# A nanobody against the helix and strand surface of a DUF2007 protein

This site poses a problem of mixed chemistry: nonpolar side chains on a helix lie close to acidic ones, and a nearby strand offers backbone hydrogen bonds. A binder has to cover the nonpolar surface without cutting polar groups off from water and leaving them unpaired. The target is a DUF2007 domain-containing protein from Cytophagales, possibly just one domain of it, and the binder is a 125-residue nanobody.

Target sequence: MTDWQKVYSDRTEYRANIVVSVLEDKGIQPVLINKKDAAYQLGQFEVHVVADDVIRAIKIIKDDIKFE

Starting nanobody: EVQLVESGGGVVQPGGSLRLSCAASGFTLSRYLMYWYRQAAGIERELIAYISKRGYTNYVDSVKGRFTISRDNSENTMYLQMNSLRAEDTGLYYCARLPLRRGIYYIPSEGGLHWGQGTLVTVSS

In silico complex, binder last:
């Protein structure tokens, strides 16, 4: 069993799915989780990666993605 | 000049099938992250599927098991095979490429990623 950790969240499924696709393109296998009862301060759509990929995924999101 | 042309939409009955095409020009389709979106009247645009450069595919839950994205690199064309269509699948379908400039992916806010006029799918009894 592989531990999964959240690296990104968004209220919009559209943007969360794009993040998933960018991570996949960089060789990471993320999972998108829809949290129907997420608190309004947290994104409803969460992107999770295995623990071994967390640091790399966070760096990709920070450095290689720009949100408009 | 980058262009994407969607085609293959039409009117089908529930349970029917359609195959959409996305013809790309001005770039090599397999070198980019490619997406299918749809938009129904009065509803926000929904990303429904993508295909990676390596051919890895992913789908939103509402279409998993019914839709299949594929591509033909020799024709520079991406496809969306839609089976078991339902009324809620009615909408305008677009394909898109994620903008990439100087190694940075740009994720737009609302307004989306579409470069063509789309192709209309109507599922009605």
């Amino acid at each position: 069993m592989t531990d999964w950790q959240k690296v990104y969240s968004d209220r919009t499924e559209y943007r969360a799915n794009i993040v998933v696709s960018v991570l996949e393109d960089k060789g990471i296998q993320p999972v998108l989780i829809n949290k129907k009862d997420a608190a309004y301060q947290l994104g409803q759509f969460e992107v999770h990666v295995v623990a071994d990929d967390v640091i790399r995924a966070i760096k990709i999101i920070k450095d290689d993605i720009k949100f408009e | 000049e980058v262009q994407l042309v969607e085609s293959g939409g039409g009117v089908v009955q529930p349970g029917g099938s359609l195959r959409l095409s996305c013809a790309a020009s001005g770039f090599t389709l397999s070198r980019y992250l490619m997406y299918w979106y749809r938009q129904a009247a009065g509803i926000e645009r929904e990303l429904i599927a993508y295909i990676s450069k390596r051919g890895y595919t992913n789908y939103v839950d509402s279409v998993k098991g019914r839709f299949t994205i594929s591509r033909d690199n020799s024709e520079n064309t991406m496809y969306l095979q839609m089976n078991s269509l339902r009324a809620e699948d009615t909408g305008l379908y677009y394909c898109a490429r994620l903008p990439l400039r100087r190694g940075i992916y740009y994720i737009p806010s609302e307004g989306g990623l579409h470069w063509g006029q789309g192709t209309l799918v109507t599922v009605s009894s």

All structures here are computed, and every binding outcome is a prediction from the modelled interface, not a measurement. Numbering is sequential along each chain and follows no antibody scheme. Each variant is made from, and compared with, the best design so far, called the baseline.

## The target helix and the CDR loops

The first variant carries L33R/Y105R/S109K. In the starting design, L33 of CDR1 rests on target S21, V22 and D25. Y105 of CDR3 lies against target V22, hydrogen-bonds to D25 and pairs its backbone with D64 and K66, while binder S109 only grazes target Y14 and E68. The variant is predicted to bind far worse, and the starting design remains the baseline. No reliable pose emerges. Placing charged arginines against the nonpolar target V22 may be costly, but the edits cannot be judged separately.

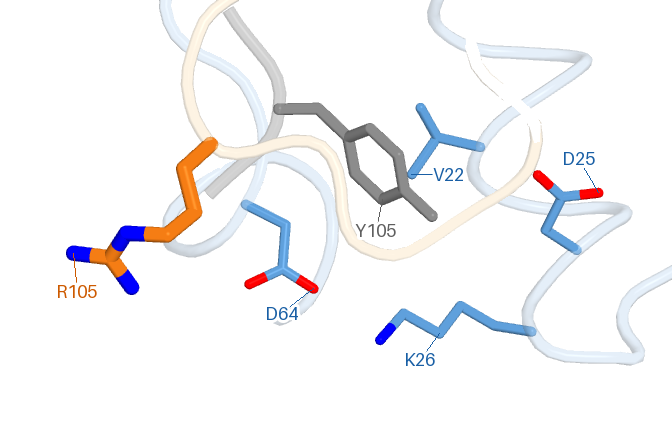
Y105R is shown with the old side chain in gray, the new one in orange, and target V22, D25, K26 and D64 in blue. Each close-up shows one of several predicted models, with close polar atoms joined by dashes; some don't hold up in repeat predictions, and the text doesn't count them.

L29I/L33I/K53T alters CDR1 and CDR2. Binder L29 has no lasting contact with the target, L33 covers target S21, V22 and D25, and K53 forms a salt bridge with target D25. This variant is expected to show stronger binding, and all three edits enter the baseline. I29 still makes no steady contact, and I33 keeps the leucine's partners. T53 replaces the salt bridge with side-chain and backbone hydrogen bonds to target D25. A short polar residue may hold that aspartate more snugly than a flexible lysine, though either isoleucine could also contribute.

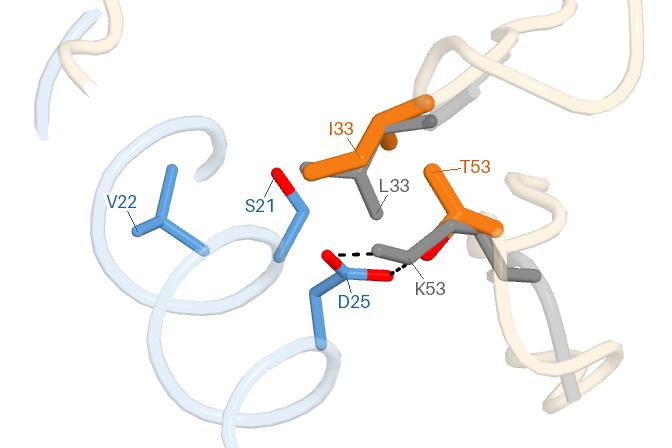
L33I and K53T appear beside target S21, V22 and D25.

T53P/I104R/Y105R replaces the threonine bonded to target D25, the CDR3 isoleucine lying on target K66, and the tyrosine over target V22. Computationally, this binder compares very unfavorably with the baseline and is dropped. It has no dependable pose, so any explanation rests on chemistry: proline lacks both the hydroxyl and the backbone NH of threonine, and the arginines bring charge to packing positions. Y105R also occurs in the first variant, which makes it a suspect without isolating it.

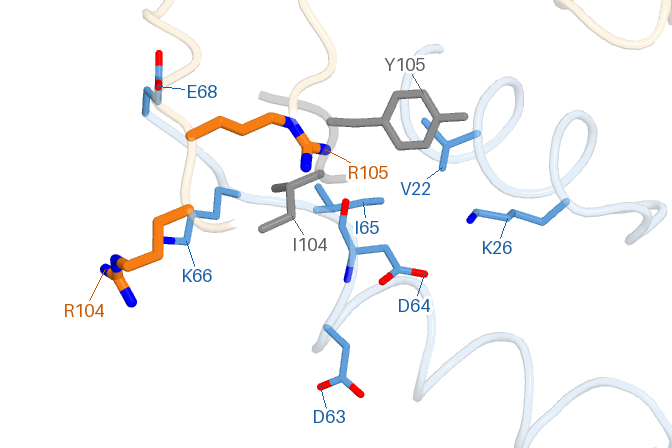
Y105R and I104R are laid onto the earlier design's pose, among target V22, K26, D63, D64, I65, K66 and E68.

I33V shortens the CDR1 side chain that touches target S21, V22 and D25. In the prediction, the variant binds about equally well, so I33 stays. Valine keeps only the contact with target D25, which suggests that the full reach to S21 and V22 is dispensable.

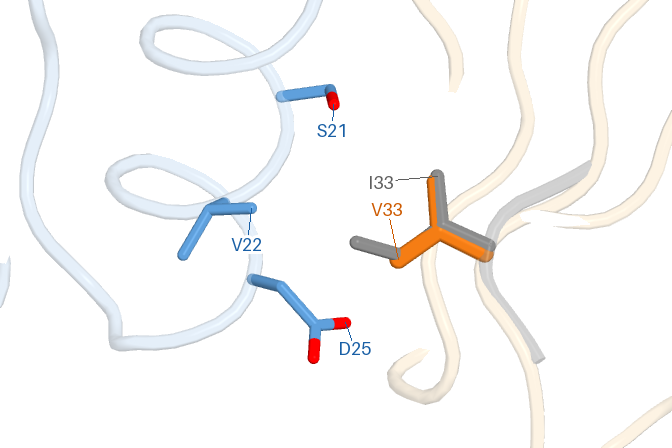
I33V is drawn with target S21, V22 and D25.

## The strand edge and the surface around target V22

I104V trims the CDR3 residue resting on target K66. The variant is expected to bind on par with the baseline and is not adopted. Valine still meets target K66, so the extra carbon of isoleucine appears to add little.

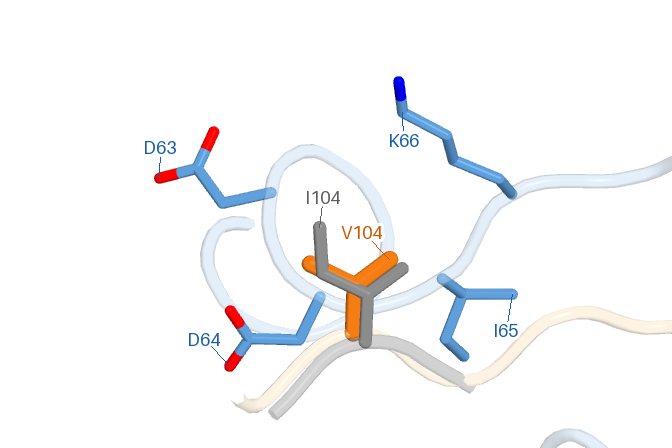
I104V sits alongside target D63, D64, I65 and K66.

I104R puts a long, charged side chain at that same contact with target K66. Its computed binding compares unfavorably with the baseline, which keeps I104. The arginine leaves target K66, hydrogen-bonds to the backbone of D63 and lies against D64. A small nonpolar residue can rest on the hydrocarbon stem of a lysine, whereas arginine may be repelled by its charge, and the new contacts apparently do not compensate.

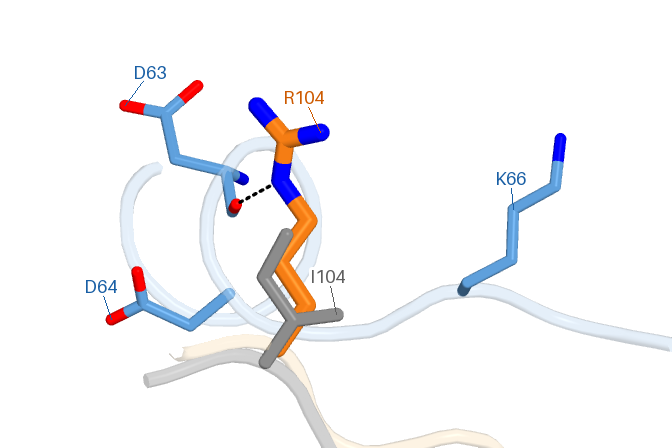
I104R is shown near target D63, D64 and K66.

I33G removes the side chain facing target S21, V22 and D25. The variant is predicted to bind far worse and is discarded. The model finds no convincing placement for it. Since valine is tolerated, this position probably needs some minimum of nonpolar bulk, and glycine may also loosen the binder's backbone.

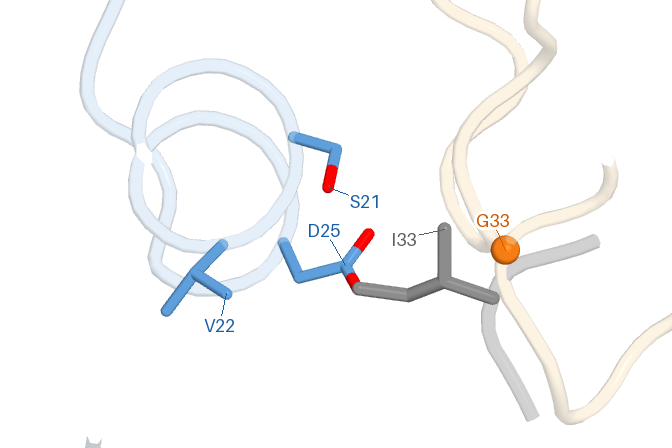
I33G is seen opposite target S21, V22 and D25.

Y105F takes the hydroxyl from a tyrosine that covers target V22, hydrogen-bonds to D25 and pairs with the backbone of D64 and K66. Binding is expected to match the baseline, and Y105 stays. Phenylalanine loses the bond to target D25 but preserves the rest, so the hydroxyl seems to contribute little.

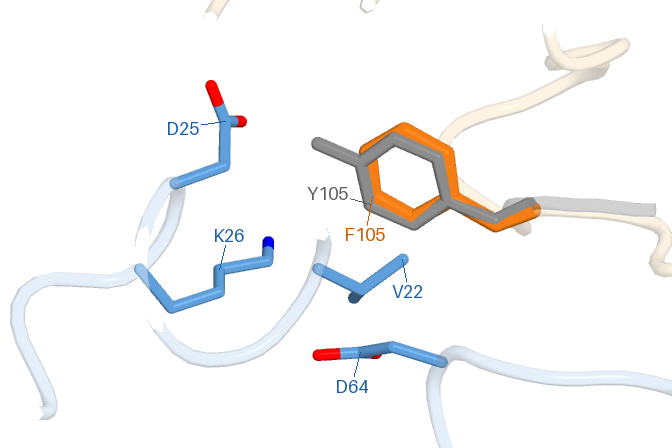
Y105F appears with target V22, D25, K26 and D64.

Y105V exchanges the same ring over target V22 for a small branched side chain. Computationally, the variant binds less well than the baseline and is set aside. Valine touches target V22 and I65 and retains the backbone pairing, without the bond to D25. Its neighbors adjust: binder L98 moves from target I18 to V22, I104 reaches target D64, and P108 gains a backbone hydrogen bond to target R15. Because phenylalanine manages without the hydroxyl, the likely cost is the loss of the broad aromatic ring.

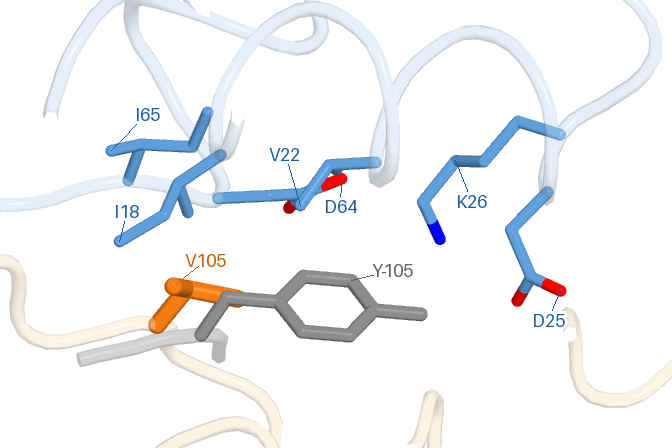
Y105V is surrounded by target I18, V22, D25, K26, D64 and I65.

## CDR3 against target I18

I107V shortens a residue that nestles against target I18, I65 and F67 while its backbone pairs with K66 and E68. The variant is predicted to bind better and becomes the baseline. Valine preserves the pairing and the contacts with target I18 and F67, and touches Y14 in place of I65. Both side chains are beta-branched and suit an extended backbone, but the smaller one may settle more comfortably between the target's helix and strand.

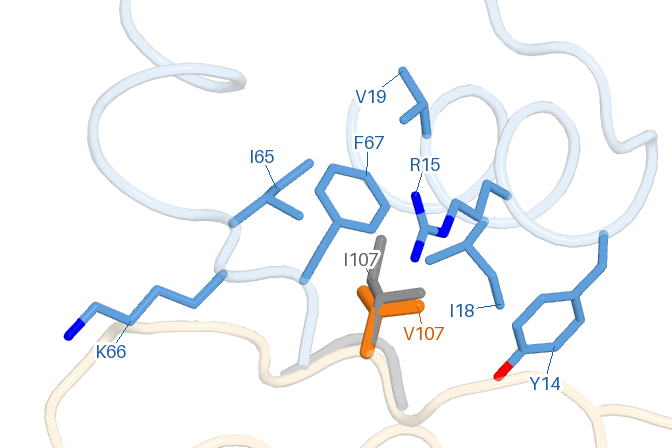
I107V is drawn among target Y14, R15, I18, V19, I65, K66 and F67.

L98Y enlarges another CDR3 residue in contact with target I18. Much weaker binding is expected, so the baseline retains L98. Tyrosine still touches target I18, and binder I104 picks up target D64. These contacts do not explain so large a loss, although a rigid ring with a polar tip may fit the space poorly.

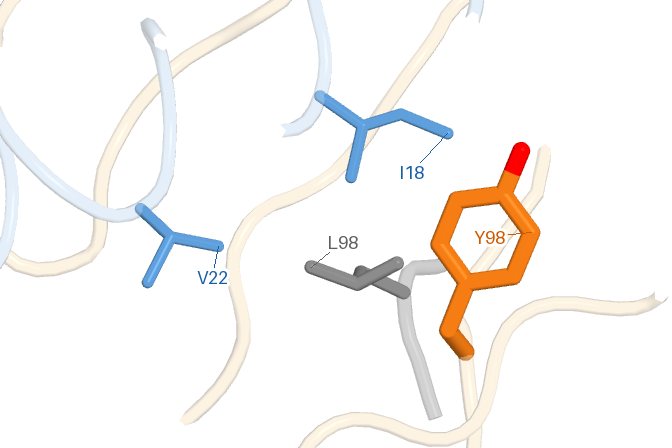
L98Y is shown next to target I18 and V22.

## CDR2 along the helix

Y50I replaces a CDR2 tyrosine that, in the current baseline, lies on target S21 and E24 and hydrogen-bonds to E24. Its computed binding compares favorably with the baseline, and the edit is carried forward. Isoleucine contacts target I18 and S21. Binder Y35 and L47 now reach target Y14, and binder S52 hydrogen-bonds to target D25. In exchange, Y35 gives up its packing and hydrogen bond with target S21, and Y105 its bond to target D25. The smaller side chain plausibly lets the nanobody settle toward the hydrophobic patch at target Y14 and I18.

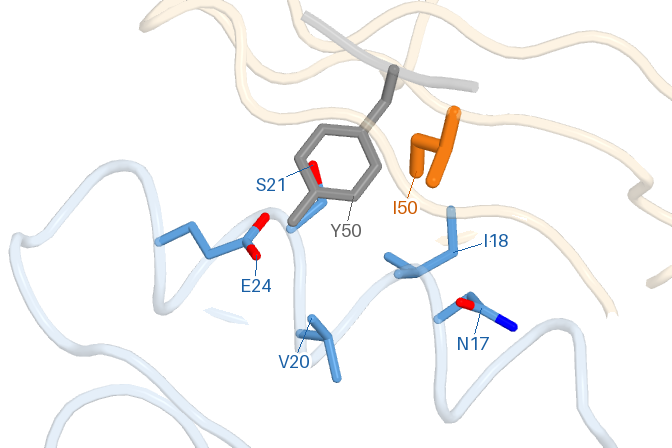
Y50I faces target N17, I18, V20, S21 and E24.

S52Y puts a ring in place of the serine now bonded to target D25. The variant is predicted to bind far worse, and S52 stays. Tyrosine spreads across target S21, E24 and D25 and hydrogen-bonds to E24. Binder Y35 returns to target S21 and Y105 to target D25, but Y35 loses target Y14 and I18, and L47 also loses Y14. The added bulk seems to undo much of the rearrangement that accompanies Y50I, so richer contacts at one position can come at the expense of the whole interface.

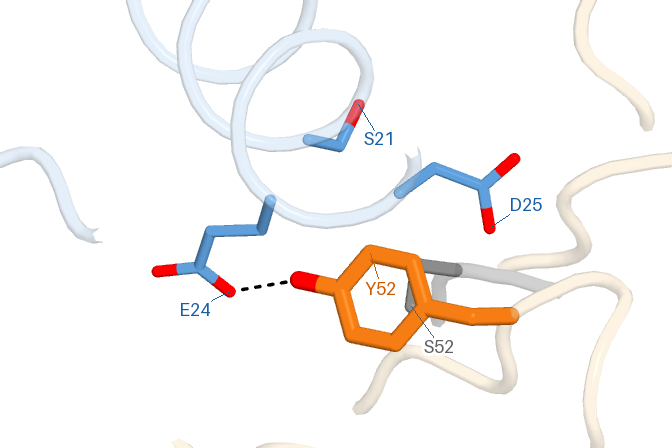
S52Y appears beside target S21, E24 and D25.

## Loop backbones at the helix and strand

I50Y/Y105D/V107P restores tyrosine where isoleucine touches target I18 and S21, and changes the CDR3 residues paired with the target backbone. Of these, Y105 covers target V22, and V107 contacts target Y14, I18 and F67. The variant is expected to bind much more weakly than the baseline and is rejected. No trustworthy pose is available. Each edit has a plausible cost: I50Y reverses an earlier gain, aspartate brings negative charge near target D25 and D64, and proline cannot donate a backbone hydrogen bond. Their shares are unknown.

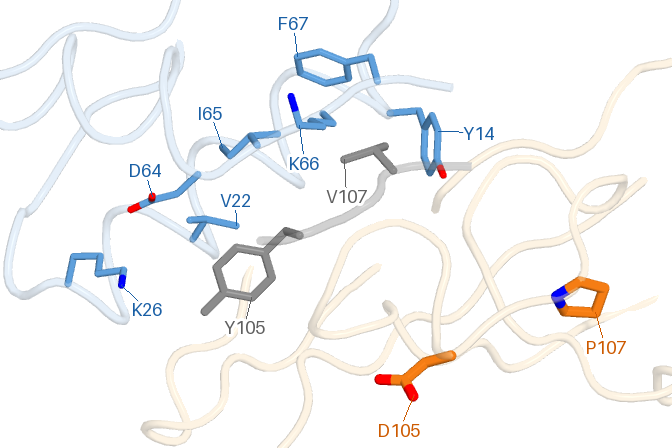
V107P and Y105D are laid onto the earlier design's pose, with target Y14, V22, K26, D64, I65, K66 and F67.

I33P introduces proline at the CDR1 position that now rests on target S21 and V22. Computationally, this binder fares far worse than the baseline, so I33 remains. Its placement on the target is unresolved. Proline is close in size to the tolerated valine, which points to its constrained backbone and missing NH as the likely trouble.

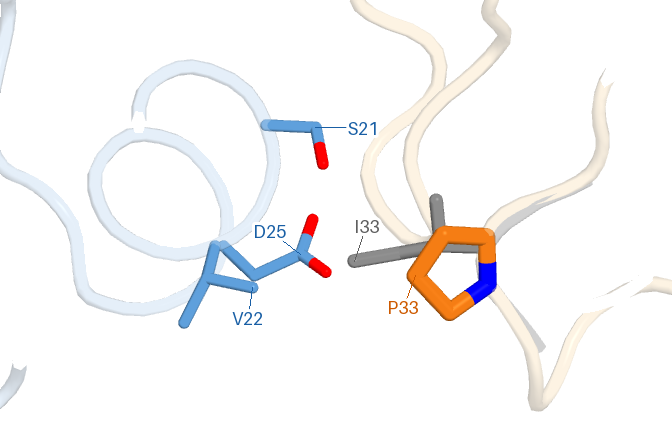
I33P is drawn with target S21, V22 and D25.

G103I adds a branched side chain to a CDR3 glycine that only brushes target D64. The variant is predicted to bind far worse, and G103 is kept. Isoleucine makes no persistent target contact, so the contacts offer little explanation. Glycine may permit a bend that positions the following residues along the target strand.

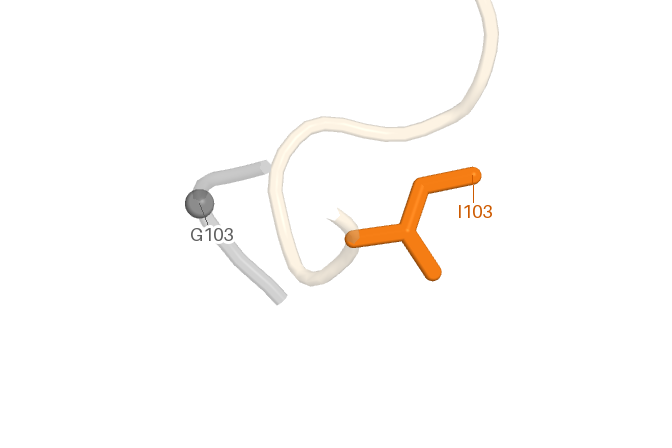
G103I is shown with the old binder laid onto the new pose, where no target residue is close enough to be drawn.

## The whole interface

The best design overall carries L29I/L33I/Y50I/K53T/I107V. It is predicted to bind far better than the starting nanobody, and its interface is modelled with confidence.

Final nanobody: EVQLVESGGGVVQPGGSLRLSCAASGFTISRYIMYWYRQAAGIERELIAIISTRGYTNYVDSVKGRFTISRDNSENTMYLQMNSLRAEDTGLYYCARLPLRRGIYYVPSEGGLHWGQGTLVTVSS

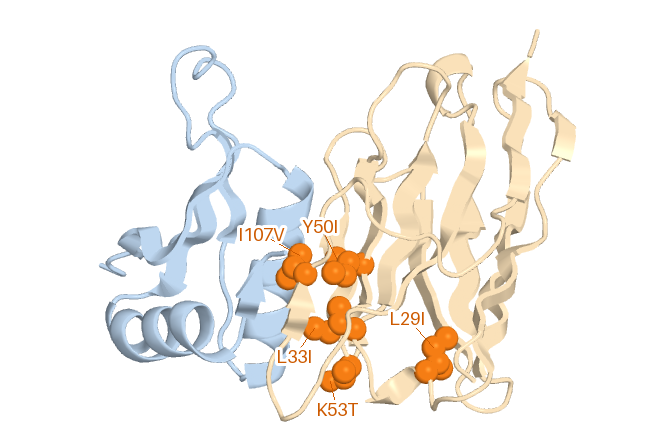
The final complex has the target in pale blue and the binder in pale orange, with side chains that differ from the start as orange spheres.

The predictions favor a CDR3 whose backbone pairs with target D64, K66 and E68 through binder positions 105 and 107. Along this stretch they prefer isoleucine or valine at 104 against target K66, an aromatic ring at 105 over target V22, and valine at 107 among target Y14, I18 and F67.

On the helix, they favor moderately sized aliphatic residues: isoleucine or valine at binder position 33, with I50 and L98 against target I18. Binder Y35 and L47 cover target Y14, though neither is tested by an edit. Target D25 is met by the small hydrogen-bonding residues S52 and T53, the latter supported only as part of a combined change.

The predictions argue against tyrosine at binder position 52 or 98, glycine or proline at 33, valine at 105, and isoleucine in place of G103. Arginine at 104 is unfavorable despite the acidic surroundings, while charge at 105 and proline at 53 or 107 are suspect from combined edits only. Overall, the modelled target rewards closely fitted nonpolar side chains, short polar partners for D25 and a binder backbone free to pair with its strand.